The target is flavodoxin from Sphaerochaeta.

Target sequence: MDIAVVYYSLEGHTDFIARKIWEQTGAVPIRLFPKKEFPNDGFKKYFWCGKSSMFHEKPELSNEPLQLDTYDTIVVGTPTWAGSMTSPIRSFLAKENLKGKQVYLFACNSGGKDDKCFAQMSKYLEDNTLKGWASFNQPTEENFETMKGEFDRFCEAIQAGKQYP

Starting minibinder: MEEALKEILKKFSPEERVLFGVFLAYFGFDPSPEEAKPFADAIFSFAEDPEAFMKEYGFDEEELEPFIEYVEALLKKFDEYKKKKGL

This is the structural model for those sequences.
């Protein structure tokens, strides 16, 4: 089973989970890079990141063609910004128009609920089999043990091609 | 549209400014009050002195229209939030 993790990360939380999935499952990490990167500190971070998510923007990506045809399973990971997916993930989902994949989703939040985020993402995935999703609250090396049980079950479902949860 | 936004922001009472910060923590991309409050304070500093705001936060002239649009959208959401809370 060939698995890719397509994700965007600004503050490193989503990158941390994507790396842990790679370590546990061998799933190939594919990080998205918007052509105009968001500021990662200060007032302008909250302004530009919040605006892009609230206004459902789709920035251009600098990635080479992703060539996802060789993967049966796609895991899509996003930070949650303003209750929604990040704009680079929205661009990916809109542009790639995935079909015939088994899909798992995850979101890294700061304490809010991700239900709207996953609902919005699923609208781009109607031609696929959506197998489930997981939420992780600000994952870091220091706090990962508190979420490891849920993370392990998520990875087990992905490796087995089973519904999560 | 810049002058209208400044006028609206200047009319916020101290209590409304605090409530706006709480709203941003609930609505925004960072639920922590500690991070939402500085963001709210920066928005109000725009109303007091836009040139000082631009210098402090590194805004150029071309960034102002998107900033105004975003703040106007936030204020509309804030009005909805206040109605839901009976305020």
């Amino acid at each position: 089973m060939d698995i890719a993790v397509v994700y965007y990360s600004l503050e490193g939380h989503t990158d941390f989970i994507a790396r842990k999935i790679w370590e546990q499952t061998g799933a190939v990490p594919i990080r998205l890079f918007p052509k105009k990167e968001f500021p990662n500190d200060g007032f302008k971070k909250y302004f530009w990141c919040g605006k892009s998510s609230m206004f459902h923007e789709k920035p251009e990506l600098s990635n080479e063609p992703l060539q996802l045809d060789t993967y049966d399973t796609i895991v899509v990971g996003t930070p949650t910004w303003a209750g929604s997916m990040t704009s680079p993930i929205r661009s990916f989902l809109a542009k790639e128009n995935l079909k015939g994949k088994q899909v798992y989703l995850f979101a890294c939040n700061s304490g809010g609920k991700d239900d709207k985020c996953f609902a919005q993402m699923s609208k781009y995935l109607e031609d696929n089999t959506l197998k489930g999703w997981a939420s992780f609250n600000q994952p870091t090396e220091e706090n990962f043990e508190t979420m490891k049980g849920e993370f392990d079950r998520f990875c087990e479902a992905i490796q087995a091609g089973k519904q999560y949860p | 549209m810049e002058e209208a936004l400044k006028e609206i922001l200047k009319k916020f009472s101290p209590e409304e400014r605090v409530l706006f910060g709480v709203f941003l923590a609930y609505f925004g991309f960072d639920p922590s009050p500690e991070e939402a409050k500085p963001f709210a304070d920066a928005i109000f500093s725009f109303a007091e002195d836009p040139e000082a705001f631009m210098k402090e936060y590194g805004f150029d002239e071309e960034e102002l229209e998107p900033f105004i649009e975003y703040v106007e959208a936030l204020l509309k959401k804030f009005d909805e939030y206040k109605k839901k809370k009976g305020l």

Nothing here is measured in a lab: every structure and every outcome is a computed prediction.

The first variant combines G28V, F53W and Y70R, and it is predicted to be a far weaker binder than the starting design. In that design, G28 in helix 2 lies near target A82, F53 in helix 4 rests on target F43, and Y70 in helix 5 covers target F47, G50, K51 and M54. The variant has no reliable placement on the target. Arginine may suit the largely nonpolar patch poorly, or the other two swaps may add too much bulk, but their effects cannot be separated.

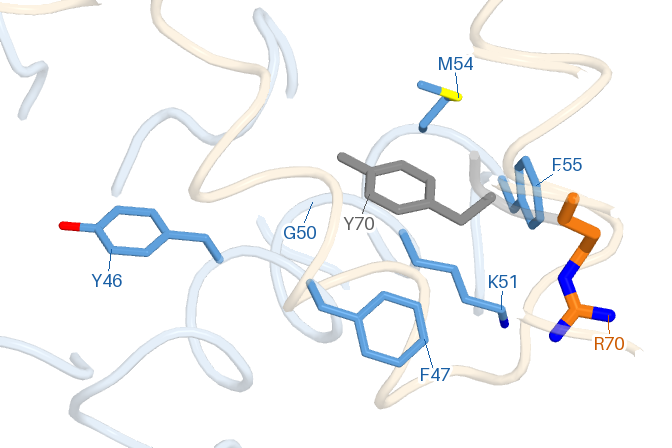
Y70R, with the variant laid onto the earlier pose near target F47, G50, K51 and M54, shows the old side chain in gray, the new one in orange and target residues in blue. The close-ups each come from a single predicted structure, whose polar contacts are dashed; the text follows the consensus of the predictions, so the two can differ.

Consider P66Q, which tends to improve predicted binding. Proline in helix 5 lies against target W48 and K51, and glutamine keeps both contacts while adding a hydrogen bond to K51. Nearby, binder E69 gains contact with target F55, though binder E63 loses its hydrogen bond to W48. Glutamine probably helps by offering the lysine a polar partner, and it may also suit the helix better. This variant becomes the parent sequence, on which further swaps are made.

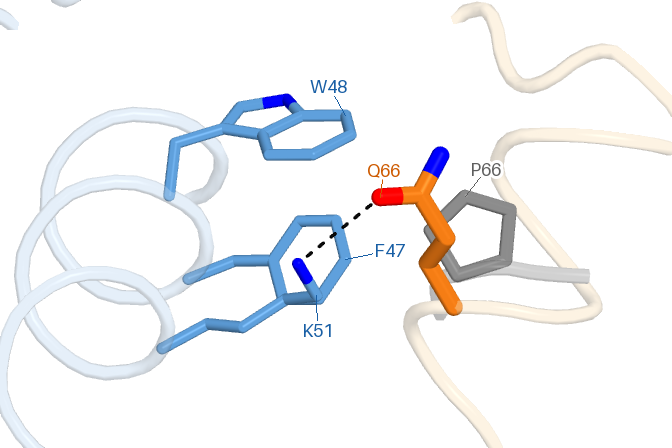
P66Q beside target F47, W48 and K51.

Taken together, F29N, A42G and Y70F bring a predicted improvement. Loop residue 29 moves from target Y46 to W81, and residue 42 in helix 3 withdraws to the fringe of target F43. F70 keeps the tyrosine's contacts and adds target Y46, which binder L24 now also reaches. Smaller side chains may let the surfaces settle together differently, but no single swap can take the credit. All three join the parent sequence.

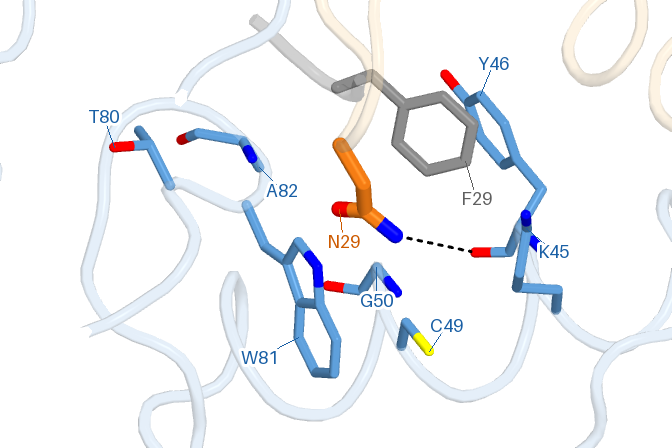
F29N near target Y46, T80, W81 and A82.

With E63I, Q66L and F67Q, predicted binding deteriorates sharply against the parent sequence. All three sit in helix 5, where E63 touches target W48, Q66 hydrogen-bonds to target K51, and F67 lies against target F43 and F47. The variant finds no dependable binding position. Leucine cannot make the side-chain hydrogen bond, and glutamine puts a polar group among aromatic rings; either could contribute, as could the loss of glutamate.

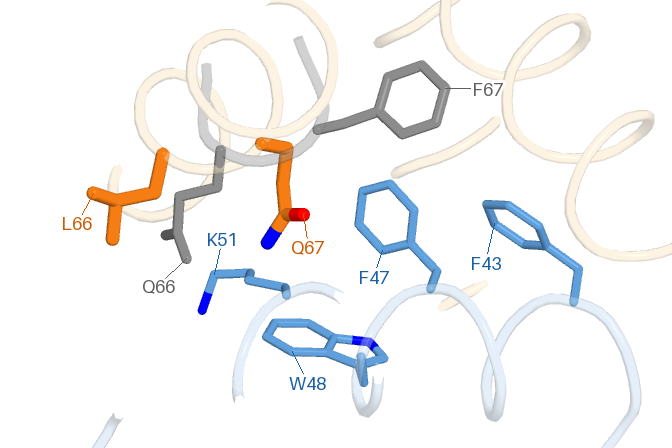
Q66L and F67Q with target F43, F47, W48 and K51.

The F39R variant, built from the same parent, is predicted to be neither stronger nor weaker. F39 in helix 3 touches target F43, Y46 and F47, while arginine retains only Y46. Meanwhile, target K44 forms a salt bridge with binder E63 and a backbone hydrogen bond with binder G58. These gains may offset the lost aromatic packing. The parent keeps F39.

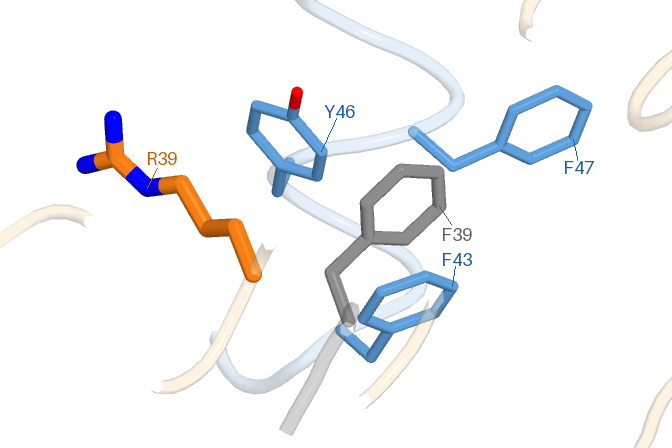
F39R beside target F43, Y46 and F47.

Next comes G28Y, which tends to strengthen modelled binding. Glycine only grazes target Y46 and A82, whereas tyrosine lies against Y46 and G50 and hydrogen-bonds to the Y46 backbone. Binder D30 and E35 also gain hydrogen bonds with Y46, and binder N29 gains one to the backbone of target K113, while binder L24 lets go of Y46. The ring appears to fill unused space, with its hydroxyl fixing it in place. Y28 enters the parent sequence.

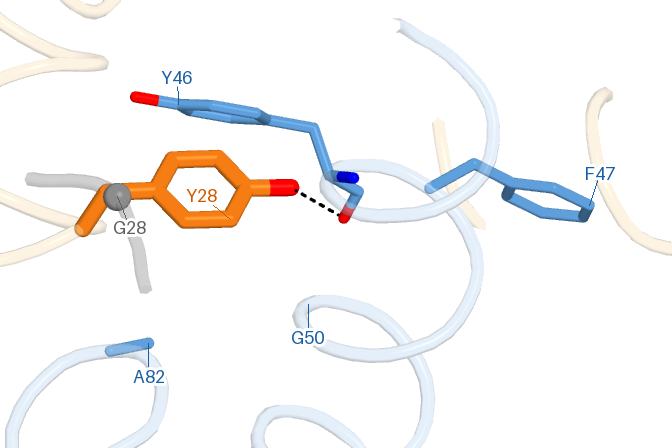
G28Y among target Y46, F47, G50 and A82.

For E35K, the prediction is a neutral change. This helix 3 residue makes a backbone hydrogen bond with target Y46 both before and after the swap. A contact through the main chain need not depend on side-chain charge, which plausibly explains why the reversal is tolerated. The parent retains E35.

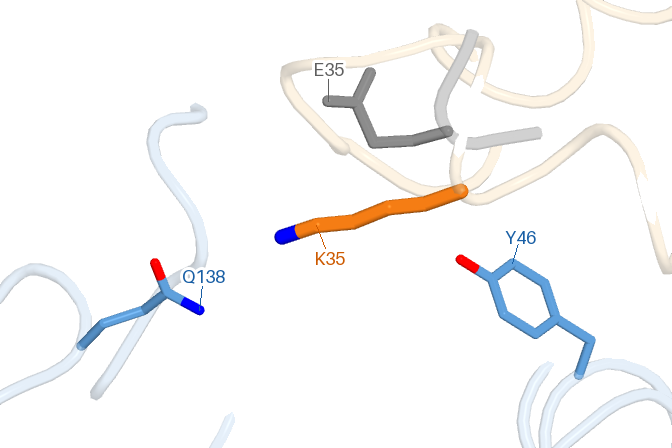
E35K with target Y46 and Q138.

With F70E, predicted binding falls far below that of the parent sequence. F70 spans target F47, G50, K51, M54 and F55, and with glutamate in its place no convincing complex emerges. Although K51 offers an opposite charge, the patch is mostly hydrophobic, so burying a carboxylate and losing the ring probably cost more than any attraction returns.

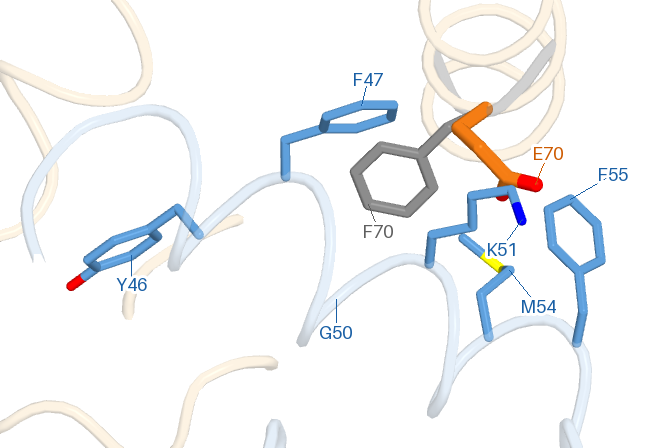
F70E, with the variant laid onto the earlier pose, near target F47, G50, K51, M54 and F55.

The variant carrying P31V, E35K and E69A is predicted to be a weaker binder than its parent. Loop residue 31 trades a glancing contact with target S110 for one with Q138, and K35 keeps the backbone bond to target Y46. In helix 5, alanine hardly reaches target F55, where E69 rested, and binder K77 loses target M54. Since E35K is neutral alone, suspicion falls on the other two swaps or the combination. None is kept.

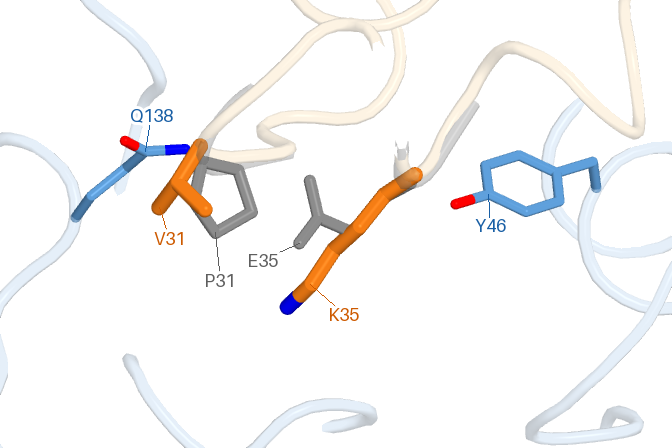
E35K and P31V near target Y46 and Q138, with the old binder laid onto the new pose.

Consider S32E, which tends to leave predicted binding alone. Neither serine nor glutamate at this loop position makes a lasting contact with the target, so the new charge probably stays in solvent. The backbone bond between binder E35 and target Y46 disappears and small contacts form elsewhere, with no clear net effect. The parent keeps S32.

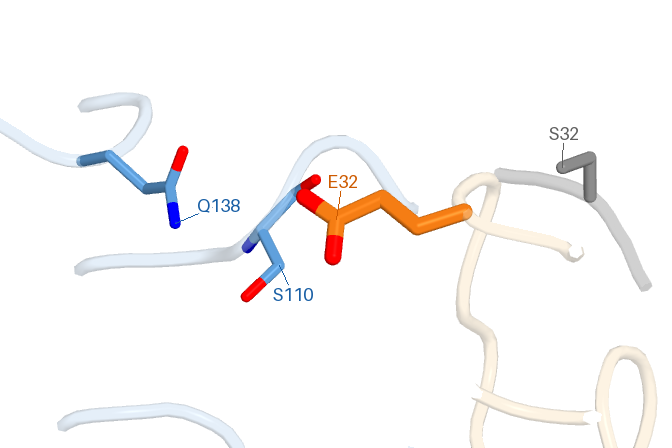
S32E with target S110 and Q138.

The swap Y28F amounts to a large predicted setback. Phenylalanine still touches target Y46, but it loses the hydrogen bond to that residue's backbone and shifts from target G50 to A82. Only a hydroxyl separates the two side chains, which suggests that tyrosine's advantage depends on this polar anchor and that bulk alone is insufficient. Y28 stays.

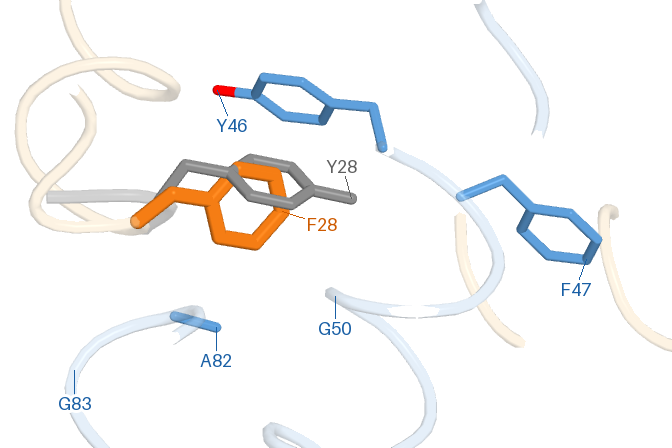
Y28F among target Y46, F47, G50, A82 and G83.

With G42V, modelled binding deteriorates steeply. Valine presses on target F43, which glycine only brushes, but binder F39 loses target F47, and binder D30 and E35 lose their hydrogen bonds with target Y46. The branched side chain may wedge helix 3 out of position, gaining one contact at the expense of its neighbors. The parent retains glycine.

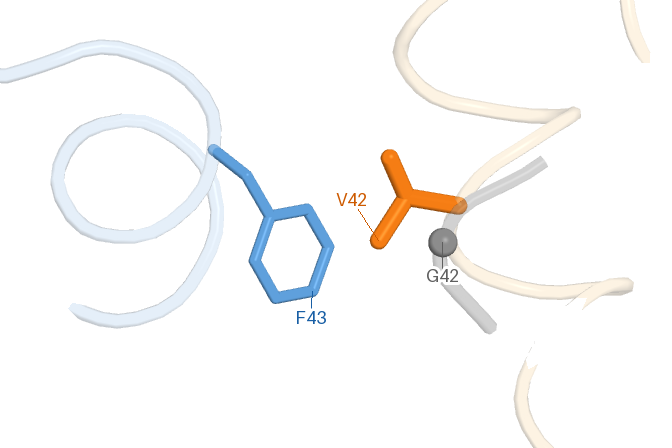
G42V beside target F43.

The F70H variant is predicted to bind far more weakly than its parent. Histidine keeps target K51 and M54 but loses F47, G50 and F55. Farther away, the hydrogen bonds from binder Y28 and N29 to the target backbone also vanish. A smaller, more polar ring apparently cannot hold this patch, consistent with the result for glutamate. F70 stays.

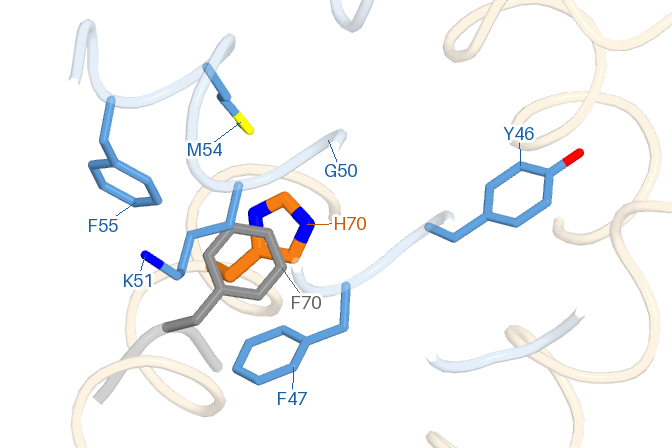
F70H among target F47, G50, K51, M54 and F55.

Now take F39W, which tends to worsen predicted binding considerably. Tryptophan retains target F43 and Y46 but loses F47, and the bonds from binder D30 and E35 to Y46 break. Arginine also lost F47 in an earlier parent without a penalty, so that loss is an incomplete explanation. More likely, the broad, rigid indole disturbs its surroundings where a flexible side chain can adjust. The swap is dropped.

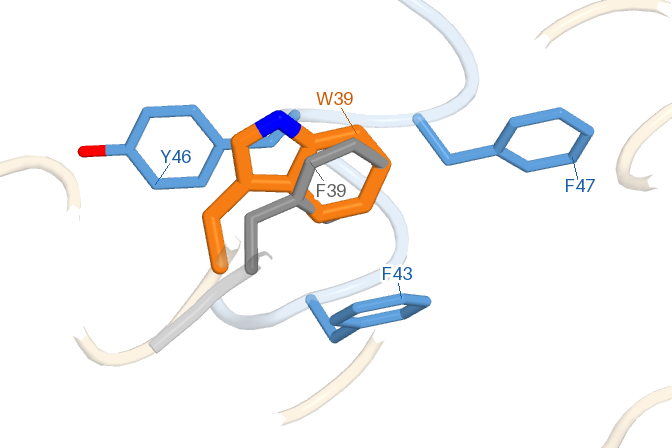
F39W beside target F43, Y46 and F47.

Together, P31V, E63A and F67L give a large predicted setback. V31 reaches target Y46, whereas proline skirted S110, and the bonds from binder D30 and E35 to Y46 disappear. A63 still touches target W48 but cannot form the salt bridge with K44, which also loses its bond to binder G58. L67 keeps target F43 and F47, though with a smaller surface. The lost polar contacts are a plausible cause, but no one swap is isolated, and the parent sequence stands.

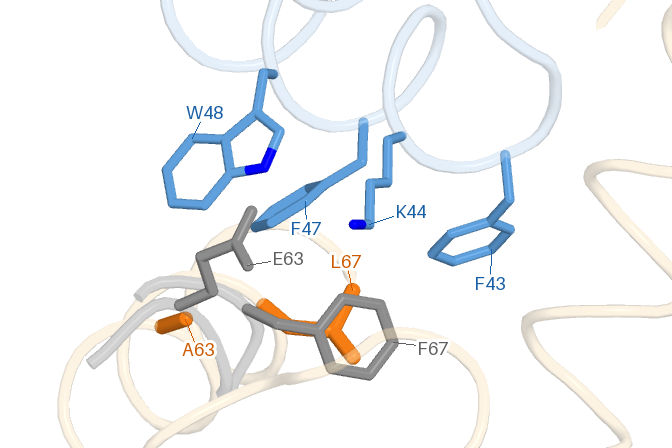
E63A and F67L with target F43, K44, F47 and W48.

The best design overall carries G28Y, F29N, A42G, P66Q and Y70F. It is predicted to bind far better than the starting design, with a confidently modelled interface.

Final sequence: MEEALKEILKKFSPEERVLFGVFLAYFYNDPSPEEAKPFADGIFSFAEDPEAFMKEYGFDEEELEQFIEFVEALLKKFDEYKKKKGL

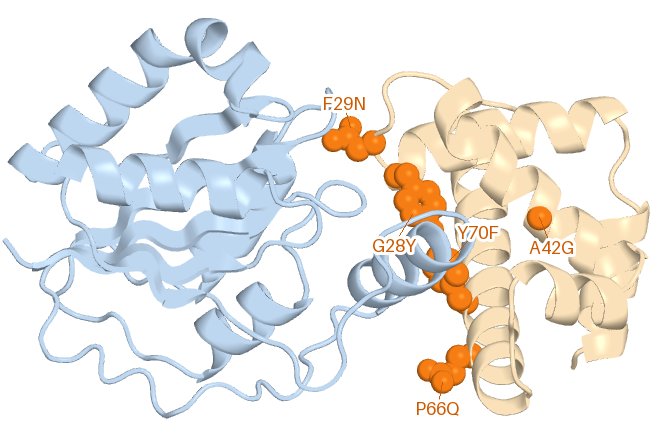
The final complex, with the target in pale blue, the binder in pale orange and side chains that differ from the start as orange spheres.

Against this target, the predictions favor hydrophobic cover for the helical surface running from F43 to F55. Binder F39, F53, Y57, F59 and F67 surround target F43, several also reaching F47, while binder F27, A73, L74 and K77 meet target M54. Binder position 70 bridges these regions and favors a large, mostly nonpolar ring such as phenylalanine.

They also favor well-placed polar groups around this core. The best supported are tyrosine at binder position 28, bonded to the backbone of target Y46, and glutamine at 66, paired with target K51. Bonds from binder N29 to target K113, D30 to Y46 and E63 to K44 complete the rim, though their individual worth is untested. Binder positions 32 and 35 tolerate the charge changes tried. The predictions argue against glutamate or histidine at binder position 70, removing the hydroxyl at 28, and extra bulk from tryptophan at 39 or valine at 42.